Reading an antibody interface on a Saccharopolyspora repair endonuclease

The target is a very-short-patch-repair endonuclease from Saccharopolyspora, possibly a single domain of it. Enzymes of this family nick DNA beside T:G mismatches. The binder is an antibody Fv, a heavy and a light variable domain. All structures and all verdicts on binding here come from computed predictions; none has been measured in a laboratory.

Target sequence: MDGRAESIPESVLRVELNLRGLDPTSQLEVFAEGRFIARVDLAFPAERVAVEYDGHWHAGPEQFRRDEARRLRLNESGWIVIVVTNKHMQTSIDHVVSSIHEALTHRRNGSFN

Starting design: VH: QVQLVQSGAEVKKPGSSVKVSCKASGGSSRILAVSWVRQAPGQGLEWMGWILIAFGITNYAQKFQGRVIITADESSNTAYMELNSLKSEDTAVYYCAKELFWIELGPSPNYYMQIYIWGQGTMVTVSS VL: DIVLTQTPLSLPVSLGDQASISCRSSQSLVYSDGYSSLHWYLQKPGQSPKLLIYKVLVRNSGVPDRFSGSGSGTDFTLKISRVEAEDLGVYFCSQDSPSGSITFGAGTKLELK

Predicted structure:
């Protein structure tokens, strides 16, 4: 069970995306064949793009293993996972948002799936 | 269960080209990223390049830059590897492999890729 | 290119032995979040390689817990706690750099004495 709640950096990113005309779904639960796969931070379901904030600190090796296994399940379900780090958010939020916008545009123009 | 099925063995003359196909089927049949890796007889594994199909982005190993072309047809769920100007040392088994990947945004994007499922291999023999 | 050096190149064992295979990178594989993209594959005779462990620590689905990975930076180890006949073959380490380049070690043949 992925029980993470939207964090302050995730909320900032969502608002910045909203300001630029992008409308992600927060905390989307992803299912494949009726089974729960993951809860993603910000999602664009039509493009199957997940955007996740990664603060770089895990609670240890076991949490790292679970996080990597989760990303594997998402990828197997056809989801592209884009990770945004705290450093990049703090140094260039405009670049983060424009890069996400470009990825979505590329997925829409016949590269989906 | 995902399977990668490659085209059959080929015998080629030096100086010619070969194009190997790799079709994904079963399980999660959509392929998002594919690597090509070869193995000469009795030798180790040599990565040739990958394609991120959803983005149309390719990355080639420097050794093969200029000789290899990796493409994909998303509608047929098939990836292709073409190797040009063949020499006898290109005799090898050529594998396609499905990548698991994610992208870290930054000043330059970081691509995190791991080869996860392998095709059965295609023997390409280059001889006079 | 990043060079991966495996030792030993040949590892004779008896069934039930503990086995340890080393992979050393020519440069640090520690990237932005402190993790290393170092993976392990097994190729049995006449077969395609199969993923055993990814990201140093994470066992692929169906891989028995007698396989474990460890290491960081430039030095990595694959351990098999009790070798079984099905474990025989050639083990390869691989890395993927942030630029997307992938390289493999030369392989370690695990074989019966």
């Amino acid at each position: 069970m992925d029980g993470r709640a939207e964090s302050i950096p995730e909320s900032v990113l969502r608002v910045e995306l909203n300001l630029r005309g992008l409308d992600p779904t927060s905390q989307l639960e992803v299912f494949a064949e009726g089974r729960f796969i993951a809860r993603v931070d910000l999602a664009f379901p039509a493009e199957r793009v997940a955007v996740e904030y990664d603060g770089h600190w895990h609670a240890g090796p076991e949490q790292f293993r679970r996080d990597e296994a989760r990303r594997l399940r998402l990828n197997e379900s056809g989801w592209i996972v884009i990770v945004v780090t705290n450093k990049h958010m703090q140094t260039s939020i405009d670049h983060v948002v424009s890069s996400i916008h470009e990825a979505l545009t590329h997925r829409r123009n016949g590269s989906f799936n | 269960q995902v399977q990668l099925v490659q085209s059959g063995a080929e015998v080629k003359k030096p100086g010619s080209s070969v194009k190997v196909s790799c079709k994904a089927s079963g399980g999660s049949s959509r392929i998002l990223a594919v690597s090509w890796v070869r193995q000469a007889p009795g030798q180790g594994l040599e990565w040739m390049g990958w394609i991120l199909i959803a983005f149309g982005i390719t990355n080639y190993a420097q050794k093969f830059q200029g000789r290899v072309i990796i493409t994909a047809d998303e509608s047929s769920n098939t990836a292709y590897m073409e190797l040009n100007s063949l020499k006898s040392e290109d005799t090898a088994v050529y594998y396609c492999a499905k990548e698991l990947f994610w992208i870290e945004l930054g000043p330059s994007p970081n691509y995190y890729m791991q080869i996860y499922i392998w095709g059965q291999g295609t023997m390409v023999t280059v001889s006079s | 290119d990043i060079v991966l050096t495996q030792t030993p190149l040949s590892l004779p064992v008896s069934l039930g032995d503990q086995a340890s295979i080393s992979c050393r990178s020519s440069q640090s594989l520690v990237y932005s979040d402190g993790y290393s993209s170092l993976h392990w594959y097994l190729q049995k005779p006449g077969q395609s390689p199969k993923l055993l462990i990814y990201k140093v620590l994470v066992r692929n689905s169906g891989v028995p817990d007698r396989f474990s990975g460890s290491g960081s930076g430039t030095d990595f180890t694959l351990k098999i706690s009790r070798v079984e006949a099905e474990d025989l073959g050639v083990y390869f380490c691989s890395q993927d750099s942030p630029s997307g380049s992938i390289t493999f070690g030369a392989g370690t043949k695990l074989e019966l004495k």

Numbers run sequentially along each chain, not by an antibody scheme. Residues marked heavy or light belong to the binder; the others belong to the target.

In the starting model, the long CDR-H3 loop lies along the target strand I80 to V84. Heavy I103 pairs backbone to backbone with V81 and V83, while heavy L105 sits against I82, V96 and S99. Heavy W102 covers R71, V81 and V83, and heavy L100 rests on L72 and N75. Heavy A54 and F55, in CDR-H2, reach I80, A103, H106 and R107. The light chain lies near H58, F64 and E68, mainly through light Y35, Y54, K55 and V58.

Each design below is compared with the baseline, the best design so far.

Q: Heavy F55->L shortens an aromatic side chain in CDR-H2, and light D33->L swaps an acid for a hydrophobic residue in CDR-L1. Heavy F55 touches I80, A103 and H106; light D33 has no steady contact. What does the pair do?

A: Predicted affinity rises, and both replacements enter the baseline. Heavy L55 keeps I80 and A103 but gives up H106, including a backbone hydrogen bond. Light L33 now meets T85. Removing a charge that had no partner may help, but the two replacements came together, so the credit can't be divided.

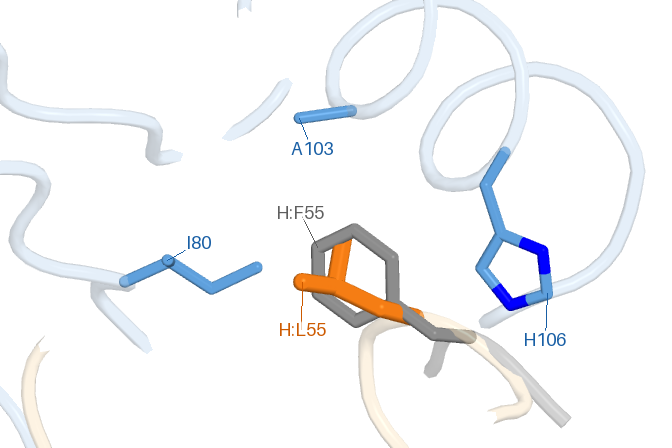
Heavy F55->L, with the old side chain in gray, the new one in orange and target residues I80, A103 and H106 in blue. In every panel, a dashed line is a polar contact in that particular model; only those that persist from model to model count as bonds in the text.

Q: Heavy S29, in CDR-H1, hydrogen-bonds to E76. What if heavy S29->G removes its side chain?

A: The calculation sees practically no difference, and the baseline stays as it was. Heavy G29 has only slight contact with E76, and heavy L100 loses R71. The serine's hydrogen bond probably contributes little overall.

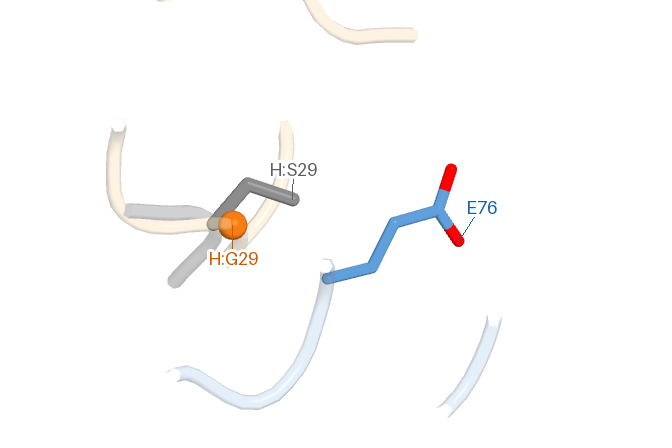
Heavy S29->G beside target residue E76.

Q: Light position 33, now leucine, touches T85. What follows from light L33->F, which puts a larger, aromatic side chain there?

A: This replacement is favored by the calculation and joins the baseline. The binder shifts, and light F33 settles against W57 and H58 instead of T85. Heavy W102 also reaches F64, though heavy L100 gives up L72 and R71. The likely reason is that a broad aromatic ring suits a surface that offers W57 and H58.

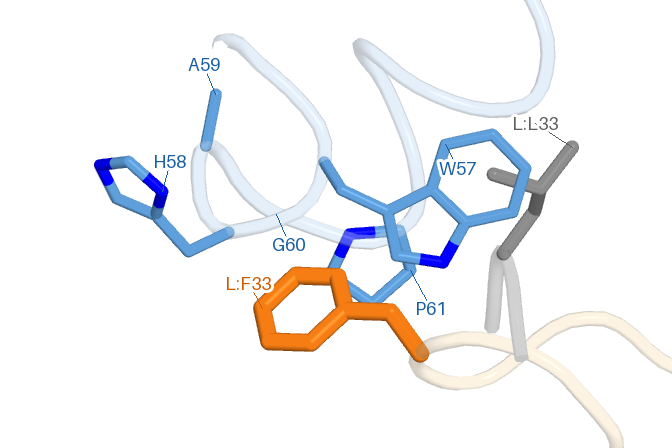
Light L33->F near target residues W57, H58, A59, G60 and P61, with the old binder laid onto the new pose.

Q: Heavy A54, in CDR-H2, rests its small side chain on I80 and R107. What does heavy A54->G do by taking that side chain away?

A: Predicted affinity falls, so alanine stays. Heavy G54 keeps only faint contact with H106 and R107 and leaves I80. Heavy L100 regains L72 but loses E76. The missing methyl group probably matters, since it was the part that could cover I80.

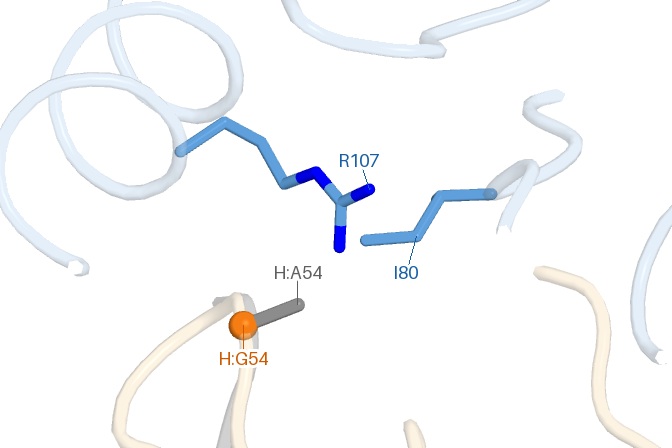
Heavy A54->G beside target residues I80 and R107.

Q: Heavy Q114, late in CDR-H3, only grazes L72. Would heavy Q114->M, a less polar side chain of similar length, change the prediction?

A: It brings a predicted loss, and the baseline keeps glutamine. Heavy M114 finds no steady partner. Elsewhere, heavy W102 leaves F64 and E68, and heavy F101 leaves N75, while heavy L100 gains L72. Those losses fit the result, but the contacts don't show why this replacement would cause them.

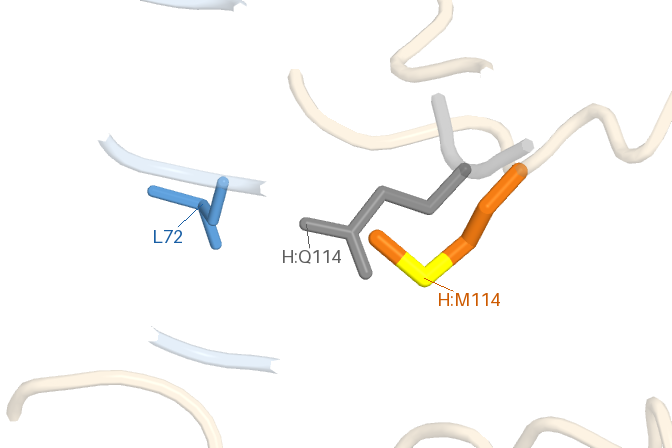
Heavy Q114->M beside target residue L72.

Q: Heavy Y116, near the end of CDR-H3, packs against E76 and hydrogen-bonds to it. What happens with heavy Y116->R, which trades the aromatic ring for a positive charge?

A: Predicted affinity rises, and arginine joins the baseline. Yet heavy R116 gives up both E76 contacts and only brushes L72. Heavy W102 gains a hydrogen bond to E68, and light F33 reaches P61. A positive charge may suit a region containing the acids E76 and E68, but no salt bridge is modelled, so the cause remains uncertain.

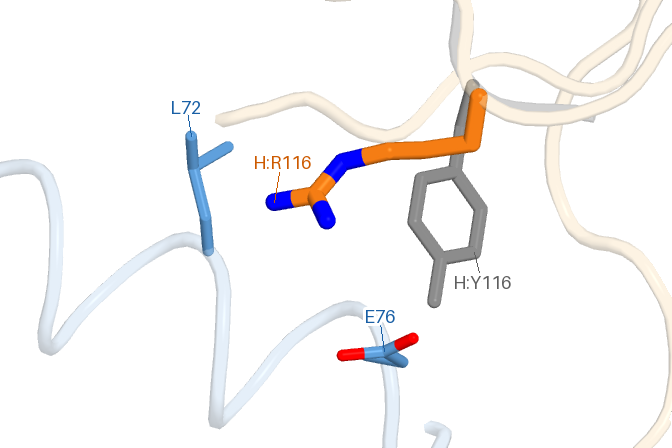
Heavy Y116->R near target residues L72 and E76.

Q: Light Y35, in CDR-L1, lies against F64 and E68 and hydrogen-bonds to E68. What if light Y35->V removes both the ring and the hydroxyl?

A: The prediction is essentially level, and tyrosine stays in the baseline. Light V35 loses E68 but covers P61, F64 and R65. Hydrophobic contact with F64 survives, which may offset the lost hydrogen bond.

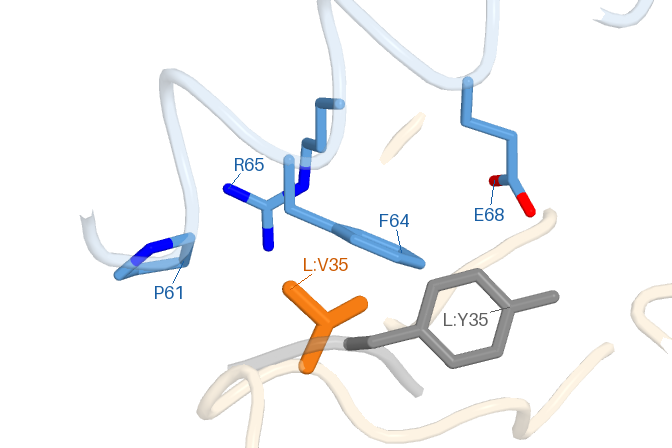
Light Y35->V near target residues P61, F64, R65 and E68.

Q: Two CDR-H3 positions change together: heavy F101->Y adds a hydroxyl, and heavy L105->K puts a positive charge where leucine meets I82, V96 and S99. Can the interface accept both?

A: The calculation strongly disfavors the pair, and the baseline is unchanged. The prediction no longer places the binder reliably, so there are no new contacts to interpret. A lysine charge among hydrophobic residues is a plausible culprit, but this design can't separate it from heavy Y101.

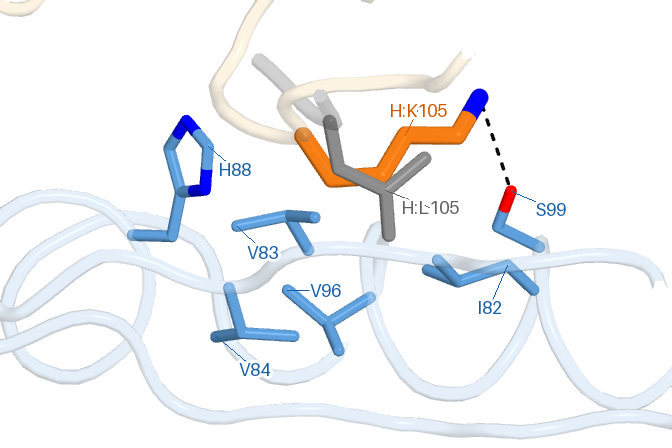
Heavy L105->K near target residues I82, V83, V84, H88, V96 and S99.

Q: Heavy G106->D adds an acid close to H88 and H95, while heavy Y112->F removes a hydroxyl from a ring lying on F64. Both are in CDR-H3. What is the combined effect?

A: There is a large predicted loss, and neither replacement is kept. Heavy D106 does gain a hydrogen bond and packing with H88, but the pose shifts. Heavy F112 has no steady contact, and heavy W102 loses F64 and its hydrogen bond to E68. One new polar contact apparently doesn't repay that disruption; which replacement is to blame stays open.

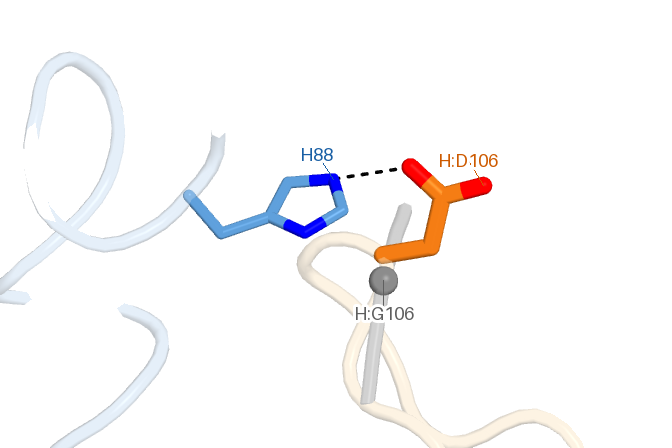
Heavy G106->D beside target residue H88.

Q: Light Y35->F keeps the ring and drops only the hydroxyl that bonds to E68. Does that matter?

A: Predicted affinity hardly moves, so the baseline remains. Light F35 trades E68 for P61 and R65 and still covers F64. As with valine, keeping a hydrophobic surface on F64 seems to be enough.

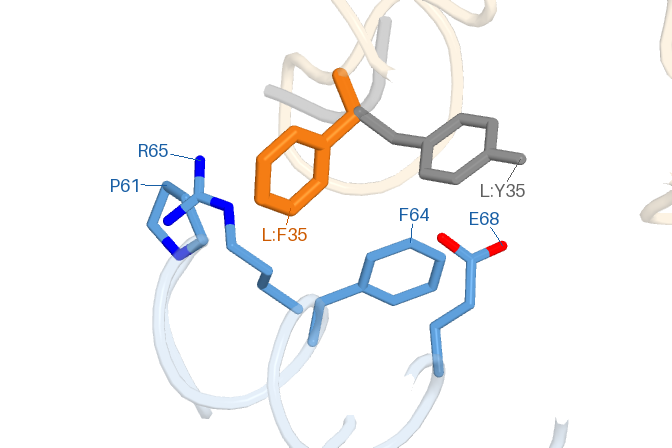
Light Y35->F near target residues P61, F64, R65 and E68.

Q: Heavy L100, in CDR-H3, lies on L72 and E76. What does heavy L100->T do, with its smaller and more polar side chain?

A: Predicted affinity falls steeply, and leucine stays. Heavy T100 still meets L72 and picks up N75, but leaves E76. Heavy W102 also loses F64 and its hydrogen bond to E68. Threonine probably gives weaker hydrophobic cover on L72 than leucine does.

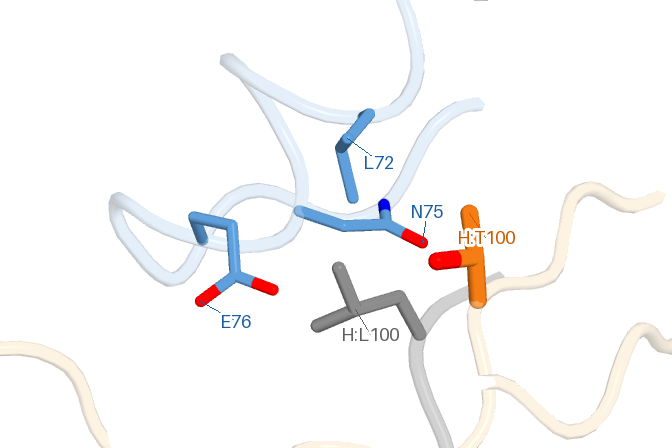
Heavy L100->T near target residues L72, N75 and E76.

Q: Heavy L32, in CDR-H1, touches G78. How does heavy L32->V fare, being hydrophobic but shorter?

A: It is disfavored by the calculation, and the baseline holds. Heavy V32 actually touches more: N75, G78, W79 and I80. But the pose shifts, heavy A54 leaves I80, and heavy F101 leaves both N75 and I80. The local gain seems to come at the neighbors' expense.

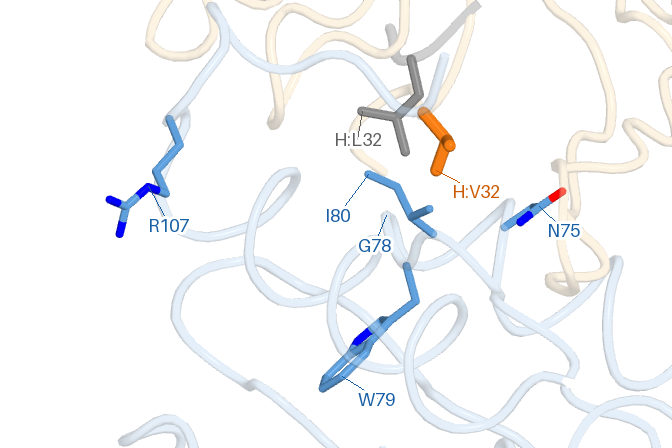
Heavy L32->V near target residues N75, G78, W79, I80 and R107.

Q: Heavy R116->K keeps the positive charge, and light Y35->F again drops the hydroxyl. What do they do together?

A: The design scores level with the baseline, which is retained. Heavy K116 has no steady contact, and light F35 again covers P61, F64 and R65. Since light Y35->F alone was also level, lysine appears to serve about as well as arginine, consistent with charge mattering more than exact shape.

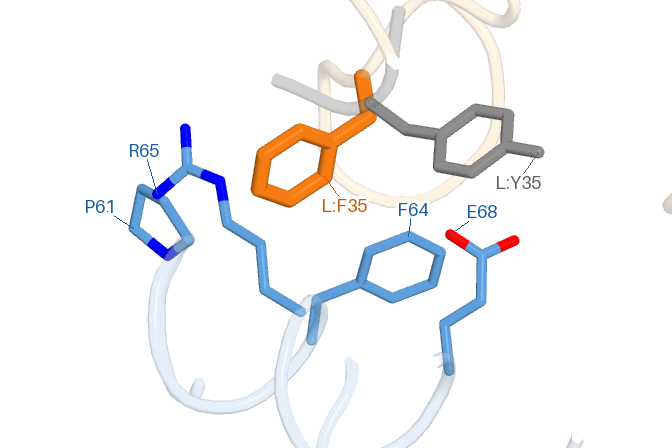
Light Y35->F, in the design that also carries heavy R116->K, near target residues P61, F64, R65 and E68.

Q: Heavy W102 spans F64, E68, R71, L72, V81 and V83. What if heavy W102->Q replaces it with a smaller polar side chain, while light F33->L reverses the earlier aromatic replacement?

A: The predicted loss is large, and both aromatics stay. Heavy Q102 keeps only R71 and V83, light L33 has only weak contacts, and heavy I103 loses its backbone pairing with V81. Glutamine can't match tryptophan's broad hydrophobic cover. The earlier gain from light L33->F suggests that its reversal also costs something, but the shares are unknown.

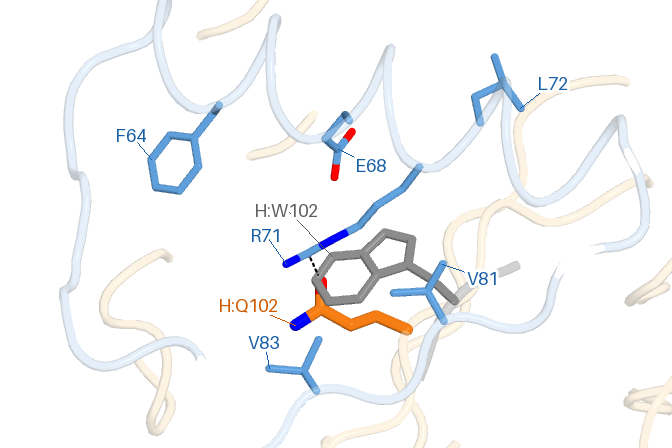
Heavy W102->Q near target residues F64, E68, R71, L72, V81 and V83.

The best design overall therefore carries heavy F55->L, heavy Y116->R and light D33->F, the last reached by way of leucine. Its predicted affinity is far above that of the starting design.

Final design: VH: QVQLVQSGAEVKKPGSSVKVSCKASGGSSRILAVSWVRQAPGQGLEWMGWILIALGITNYAQKFQGRVIITADESSNTAYMELNSLKSEDTAVYYCAKELFWIELGPSPNYYMQIRIWGQGTMVTVSS VL: DIVLTQTPLSLPVSLGDQASISCRSSQSLVYSFGYSSLHWYLQKPGQSPKLLIYKVLVRNSGVPDRFSGSGSGTDFTLKISRVEAEDLGVYFCSQDSPSGSITFGAGTKLELK

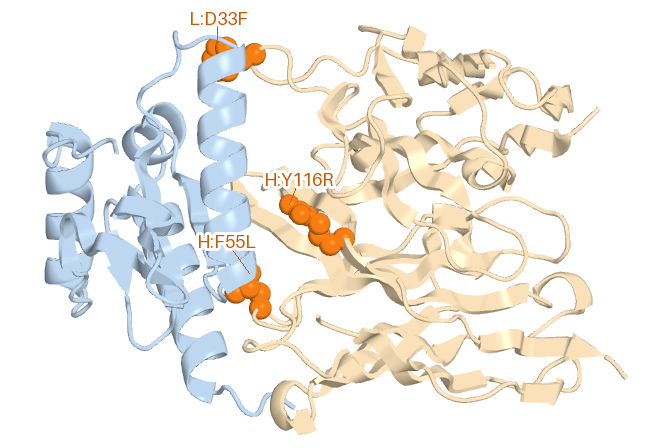
The whole final complex, with the target in pale blue, the binder in pale orange and the side chains that differ from the start as orange spheres.

What does this target want from a binder? The predictions favor a CDR-H3 that pairs heavy I103 with the V81 to V83 strand and surrounds it with hydrophobic side chains: leucine at heavy 100 on L72, and tryptophan at heavy 102 across F64, L72, V81 and V83. Leucine at heavy 105, against I82 and V96, looks equally important, though it was changed only alongside heavy F101. Heavy 54 needs at least alanine's small side chain, and heavy 32 does better with leucine than valine. Light 33 favors phenylalanine, near W57 and H58. Heavy 116 favors a positive charge, for reasons the contacts leave unclear. Heavy 29 and light 35 are tolerant, the latter as long as something hydrophobic covers F64. Avoid small or polar side chains at heavy 100, and methionine at heavy 114. Be wary of polar or charged replacements at heavy 102, 105 and 106, where the evidence comes from paired changes. A new hydrogen bond is a poor trade if it shifts the CDR-H3 contacts.